Q: How does a binder grip a surface where oily and aromatic side chains lie among charged ones? It has to cover the first kind without stranding the second away from water or a partner. That is the problem at this site on a bacterial ParE-like toxin domain-containing protein, and the binder is a nanobody.

The target sequence is: MRHFASPSYWECYERLPENIRNIANKNFKLLKTNPSLPSLHLKKVKRYYSVRIGMKYRALGIGIKEGILWFWIGTHSEYDKIISQIG

The starting nanobody is: QVQLQESGGGLVQAGGSLRLSCAASGSKISSYAAGWYRQAPGKEREFVAGIDILGYTAYADSVKGRFTISRDNAKNTVYLQMNSLKPEDTAVYYCAVAPGLFGPRVLRRRENYQYWGQGTQVTVSS

Folding the sequences together gives this model.
Amino acid sequence: MRHFASPSYWECYERLPENIRNIANKNFKLLKTNPSLPSLHLKKVKRYYSVRIGMKYRALGIGIKEGILWFWIGTHSEYDKIISQIG
Amino acid sequence: QVQLQESGGGLVQAGGSLRLSCAASGSKISSYAAGWYRQAPGKEREFVAGIDILGYTAYADSVKGRFTISRDNAKNTVYLQMNSLKPEDTAVYYCAVAPGLFGPRVLRRRENYQYWGQGTQVTVSS
Repeated sequence: MRHFASPSYWECYERLPENIRNIANKNFKLLKTNPSLPSLHLKKVKRYYSVRIGMKYRALGIGIKEGILWFWIGTHSEYDKIISQIG
Repeated sequence: QVQLQESGGGLVQAGGSLRLSCAASGSKISSYAAGWYRQAPGKEREFVAGIDILGYTAYADSVKGRFTISRDNAKNTVYLQMNSLKPEDTAVYYCAVAPGLFGPRVLRRRENYQYWGQGTQVTVSS
């Protein structure tokens, strides 16, 4: 399974604190090599994929033919709002 | 791998309405962001309206309150409802889609769209 990031992911990423960007980079590498690691909390929520980025952050992706396209990264509270709206 | 076909353009009097359709094939548009762009003769292609993968919309200032973008996932089609048309709205209208776009800034960037239709002419007479 391959992992890609859209322009909207990178916009969100650039606004993150530096330490969170570093965790996101590490987790992206781990997704490629060992996606079943419990610390990643990779899971499917409805038609979306999510991973944990440290304690307070999450990333969202969608399934595509080639793998997962990550489109957003942000705080856990923003994640909860997005997930509550997705039907 | 996604093909787009616009329809619904034509000649209309100022103050009138048109609904443009963008029928997609090759993939389900429910996982795509969609946008409408337009190009008048001698001008650059410009953003009109967009809808992101979560359903949030953005509009060019010149069309806010008059145009509405929507998506019908069952018909795999994106629409642009154009009301209160003005001669300045005369252009070729293009539909475009890309997977994974979220948020108003990325919707407005023409280079973010992966697949484009061939366009439909809208002409608004005074």

A: Every structure here is a model, and every verdict on binding is a prediction drawn from it, with nothing measured. Numbering is sequential along each chain, not by an antibody scheme. The binder's CDR3 lies across the target's helical P7, S8 and E11 and reaches F71 and W72 on a strand. CDR2 meets the target's Y48, F71, Q85 and I86, while CDR1 hydrogen-bonds to its R47.

Q: Each step makes replacements in the parent, the best nanobody so far. What comes of L54K/G100Q/N112M?

A: It ranks far worse, with no reliable binding pose. In the parent, CDR2's L54 rests on target Y48 and I86, while in CDR3 the G100 backbone hydrogen-bonds to target S6 and S8, and N112 lies against target P7. Lysine brings charge to a nonpolar contact, a possible cause, though the replacements cannot be separated.

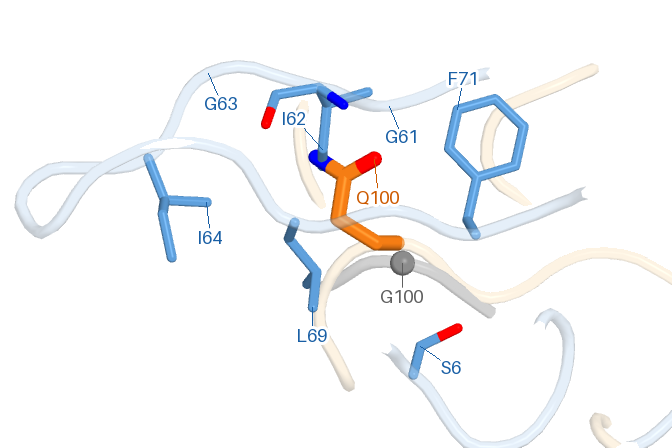
G100Q overlaid near target S6, I62, L69 and F71, with the old side chain gray, the new one orange and target residues blue. Throughout, dashed lines are the polar contacts of just the one model drawn; some don't hold up in repeat predictions, and the text doesn't count them.

Q: And L101G/R105H/V106L, all in CDR3?

A: The set is predicted to be severely damaging, and the model cannot place the binder with confidence. Glycine removes the side chain covering target P7, histidine is a poor substitute in the salt bridge to target E11, and leucine adds bulk where valine meets target S8 and E11.

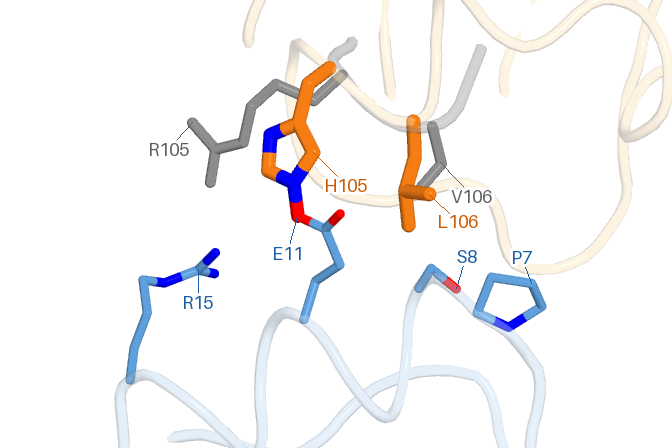
V106L and R105H beside target P7, S8, E11 and R15.

Q: What about G100P/V106A/R110E?

A: It ranks worse, and the pose moves. Proline has no backbone NH to donate, and position 100 loses its bonds to the target serines. Binder A106 makes a backbone hydrogen bond to target E11, while position 110 stays out of contact. CDR2 trades target Y48, F71 and I86 for E78, K81 and Q85.

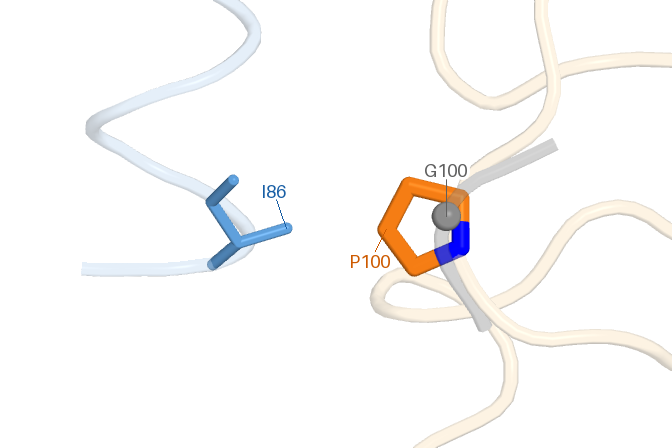
G100P in an overlay, with target I86.

Q: How does F102H/R105M/N112F fare?

A: It is predicted to be strongly deleterious, leaving no dependable pose. The parent's F102, in CDR3, sits among target F71, W72 and I82 and hydrogen-bonds through its backbone to target S8. Histidine makes that ring more polar, and methionine cannot form the neighboring salt bridge, so both are suspects.

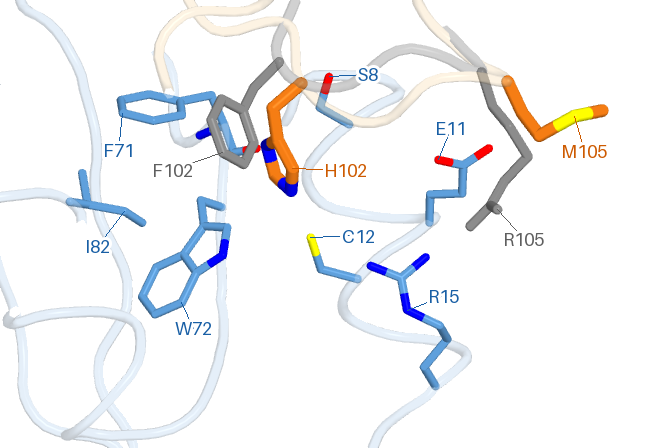
F102H and R105M near target S8, E11, R15, F71, W72 and I82.

Q: Suppose the replacements are L54N/G100F/R105A.

A: That ranks far below the parent, and no convincing complex emerges. Asparagine offers target Y48 and I86 less nonpolar surface, alanine gives up the charge pair with target E11, and phenylalanine adds a rigid ring where there was no side chain.

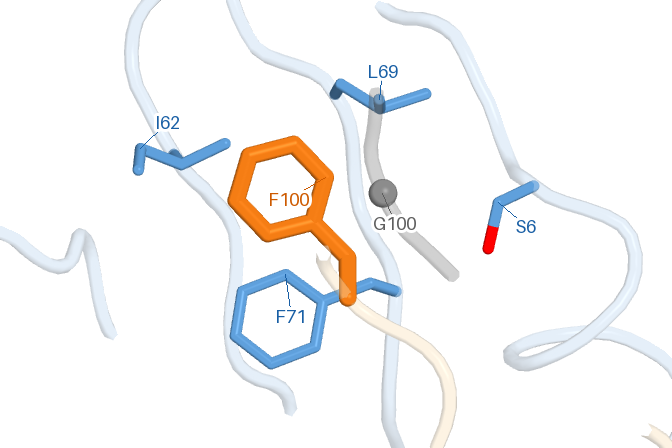
G100F near target S6, I62, L69 and F71.

Q: What happens with L101Y/R105M/V106A?

A: The combination is predicted to be very damaging, with the binder's placement uncertain. All of these positions face the target helix carrying P7, S8 and E11. A larger residue, a lost charge and a smaller residue together may spoil the fit along it.

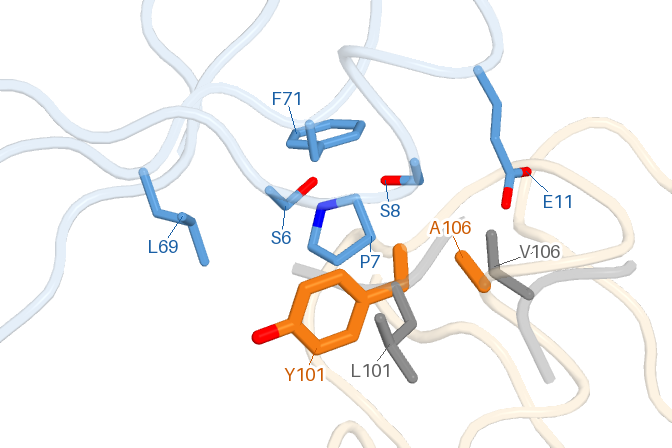
L101Y and V106A beside target P7, S8, E11 and F71.

Q: And G100M/V106W/N112M?

A: This ranks much worse, without a trustworthy pose. Tryptophan may be too large for the spot where the parent's valine meets target S8 and E11. The flexible methionines could also contribute, so this says little about position 100 alone.

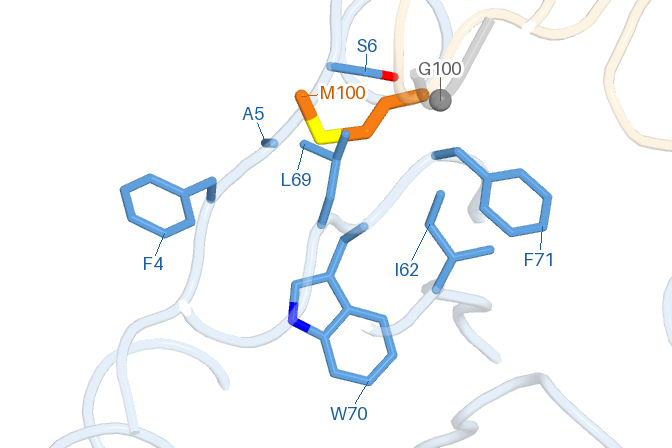
G100M overlaid near target S6, I62, L69 and F71.

Q: What does L54F/Y56E/F102W do?

A: It is predicted to be highly deleterious, and no pose is well supported. Both nonpolar contacts gain bulk, at target Y48 and I86 and at target F71, W72 and I82, which may crowd them. Glutamate also replaces the CDR2 tyrosine that hydrogen-bonds to target Q85.

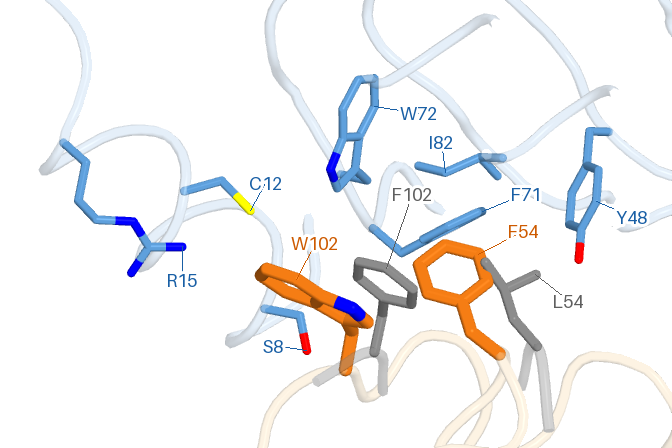
F102W and L54F among target Y48, F71, W72 and I82.

Q: How about L54Y/F102H/R105H?

A: It ranks far worse, again without a credible pose. Tyrosine puts a broad ring against target Y48 and I86, while the histidines make the contact with target F71 more polar and probably give up the salt bridge to target E11.

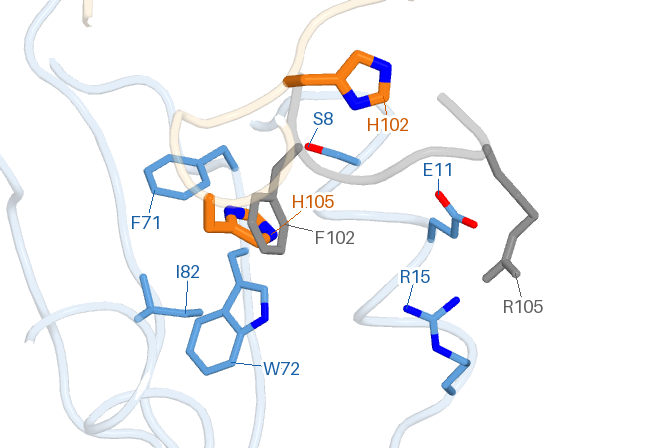
F102H and R105H near target E11, R15, F71, W72 and I82.

Q: What is the verdict on S31K/L101I/R105K?

A: It is predicted to be damaging, though a pose survives. In CDR1, K31 leans on target I62 in place of serine's hydrogen bond to target R47. Binder I101 still covers target P7, but K105 only grazes target E11, and binder L54 leaves target I86. Positive charge alone apparently does not reproduce arginine's reach and geometry.

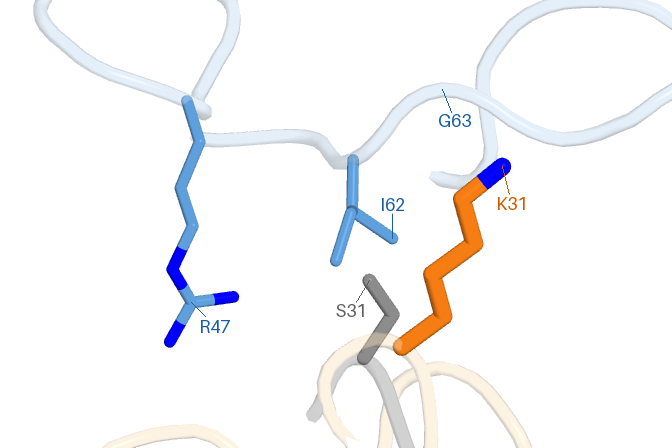
S31K beside target R47, I62 and G63.

Q: And A34P/Y56R/F102H?

A: It ranks worse. Binder H102 keeps phenylalanine's contacts with target S8, F71, W72 and I82, so histidine can fit there. Binder R56 merely brushes target Q85, losing the hydrogen bond, while I53 gains target I62. Position 34 in CDR1 touches the target in neither form, although proline could strain the nanobody itself.

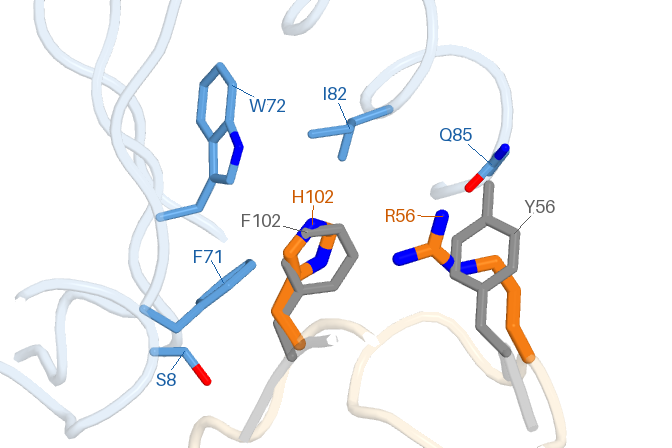
F102H and Y56R near target S8, F71, W72, I82 and Q85.

Q: Where does I53T/G100P/R105Y land?

A: It ranks far behind the parent, with no settled pose. The parent's I53, in CDR2, rests on target F71, and threonine is smaller and more polar. Proline constrains the backbone near target S6 and S8, and tyrosine cannot form a salt bridge with target E11.

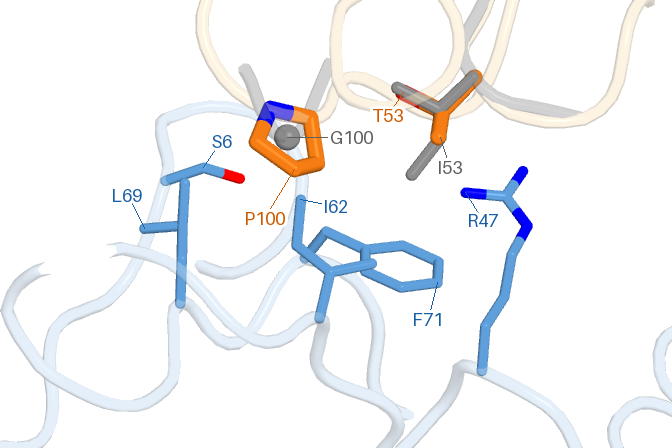
G100P and I53T overlaid near target S6, R47, I62 and F71.

Q: What follows from Y56L/R105D/V106Q?

A: The step is predicted to be deleterious. Binder L56 loses target Q85, and D105, now sharing the charge of target E11, makes no lasting contact. Binder Q106 stays against target S8 and adds a hydrogen bond to E11, which does not appear to repay the losses.

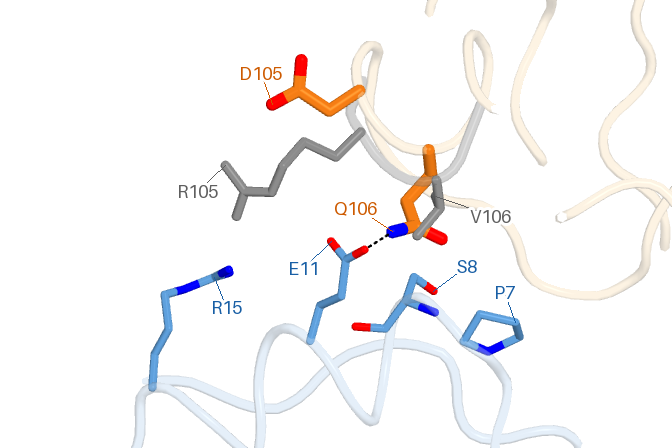
V106Q and R105D beside target P7, S8, E11 and R15.

Q: And I53W/L54W/V106N?

A: It ranks far worse, and the model finds no secure placement. Adjacent tryptophans may overfill the space beside target F71, Y48 and I86. Asparagine also changes the shape and polarity of the contact with target S8 and E11.

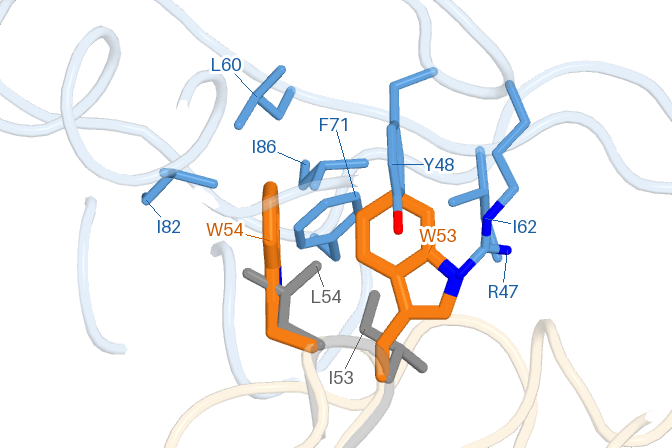
L54W and I53W overlaid among target Y48, I62, F71 and I86.

Q: What comes of G100L/N112S/Q114L?

A: It is predicted to be strongly advantageous and becomes the new parent. Binder L100 gives up glycine's backbone bonds to the target serines and settles against target I62 and F71. Neither S112 nor L114, both in CDR3, holds a contact, so the contact with target P7 from position 112 is gone.

The pose shifts too. Binder I53 moves from target F71 to Q85, L54 leaves target Y48 and I86 for the helix around E78, and S31 hydrogen-bonds to the backbone of target Q85. Covering nonpolar surface with L100 is the likeliest explanation, but it is not isolated. Methionine and phenylalanine there came with other replacements, so their poor showing may not be their own.

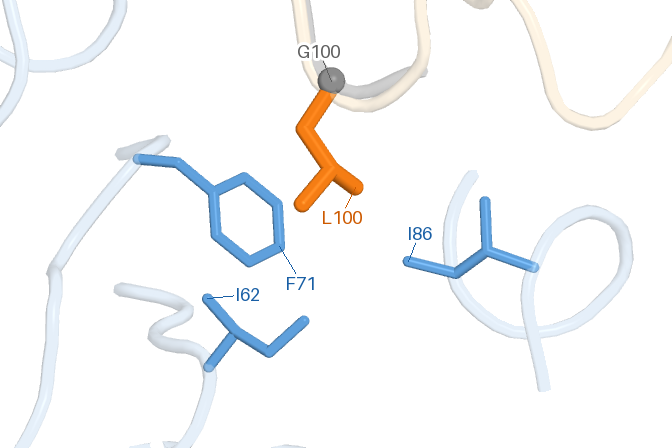
G100L in an overlay, with target I62, F71 and I86.

Q: From that parent, what does L54A/F102L/G103N do?

A: It ranks much worse, with no reliable pose. The parent's L54 now lies along target E78, K81 and I82, and its F102 meets target S8, C12, F71, W72 and I82. Both side chains shrink, while asparagine adds bulk at a CDR3 glycine that skims target E11 and R15.

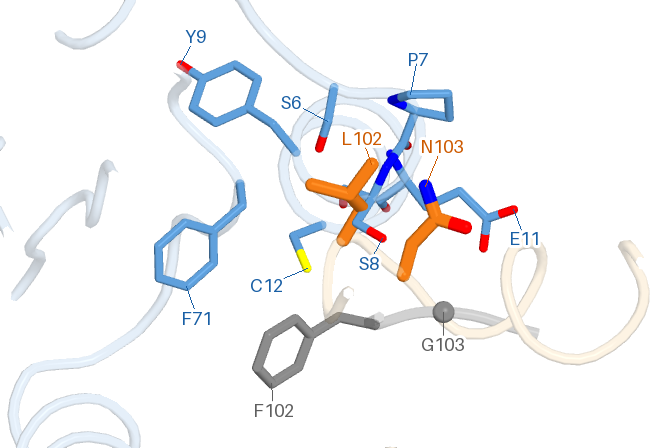
F102L and G103N overlaid near target S8, E11, C12 and F71.

Q: And Y56N/L101T/V106T?

A: It is predicted to be beneficial and takes over as the parent. Binder V106 rested on target P7 with a backbone hydrogen bond to target E11. T106 keeps that bond, adds a side-chain bond to E11 and lies against target S8, while binder R109 picks up target P7. Threonine offers valine's shape with a hydroxyl, which plausibly suits this polar spot.

Binder N56 gives up tyrosine's hydrogen bond to target E78 and only brushes target R15. Position 101 grazes target S8 before and after, and F102 loses its packing on S8 but keeps the backbone bond. The gain belongs to the whole set.

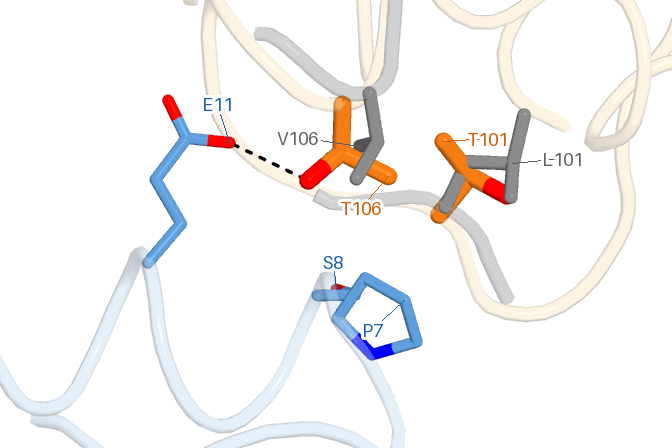
V106T and L101T beside target P7, S8 and E11.

Q: How does L54A/F102Y/G103N fare on this parent?

A: It is predicted to be severely deleterious, yielding no convincing pose. Tyrosine restores a ring but points a hydroxyl toward the nonpolar cluster of target F71, W72 and I82. L54A and G103N also appear in the F102L variant, so they could account for both results.

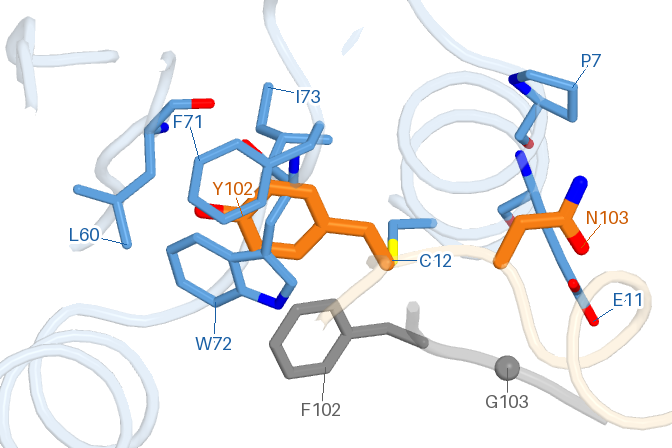
F102Y and G103N overlaid near target E11, C12, F71 and W72.

Q: What about T101N/G103Y/P104K?

A: It ranks far worse, and the placement is uncertain. These parent residues only skim target S8, E11 and R15, so lost contacts explain little. Replacing glycine and proline may reshape the loop that presents binder F102.

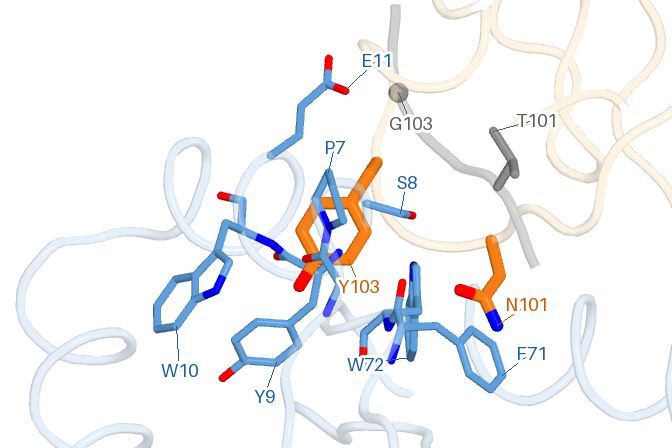
G103Y and T101N overlaid near target S6, P7, S8, E11 and F71.

Q: Which design is best overall?

A: The one carrying Y56N/G100L/L101T/V106T/N112S/Q114L, which ranks far better than the start and has a confidently predicted interface.

Its sequence is: QVQLQESGGGLVQAGGSLRLSCAASGSKISSYAAGWYRQAPGKEREFVAGIDILGNTAYADSVKGRFTISRDNAKNTVYLQMNSLKPEDTAVYYCAVAPLTFGPRTLRRRESYLYWGQGTQVTVSS

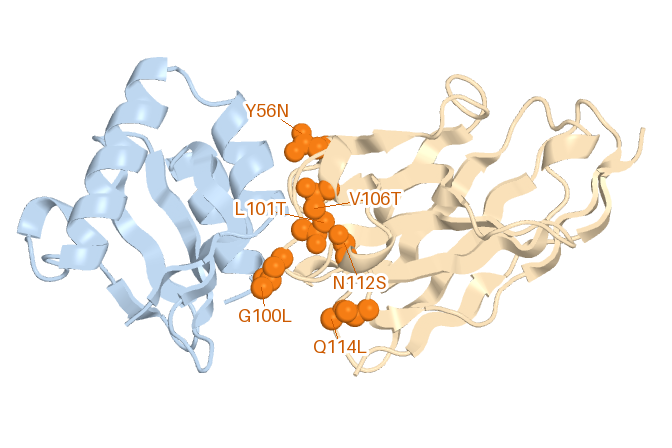
The whole final complex, with the target pale blue, the binder pale orange and side chains that differ from the start as orange spheres.

Q: So what does this target want from a binder?

A: The predictions favor a nonpolar center, with leucine at binder position 100 against target I62 and F71, and phenylalanine at 102 among target F71, W72 and I82, its backbone bonded to target S8. Beside it they favor polar partners for the acidic helix. Binder T106 hydrogen-bonds to target E11, and R105 lies along E11, bonds to it through the backbone and forms a salt bridge with target E14. Binder R109 covers target P7.

On the other flank, medium aliphatic side chains suit the modeled pose, with binder I53 on target Q85 and L54 along target E78, K81 and I82. Binder S31 adds a hydrogen bond to the Q85 backbone.

The predictions disfavor replacing binder L54, F102 or R105, putting tryptophan at 53 or 106, and disturbing the G103 and P104 turn. Since every step combines replacements, these cautions are inferences from groups, and no single residue is proven essential.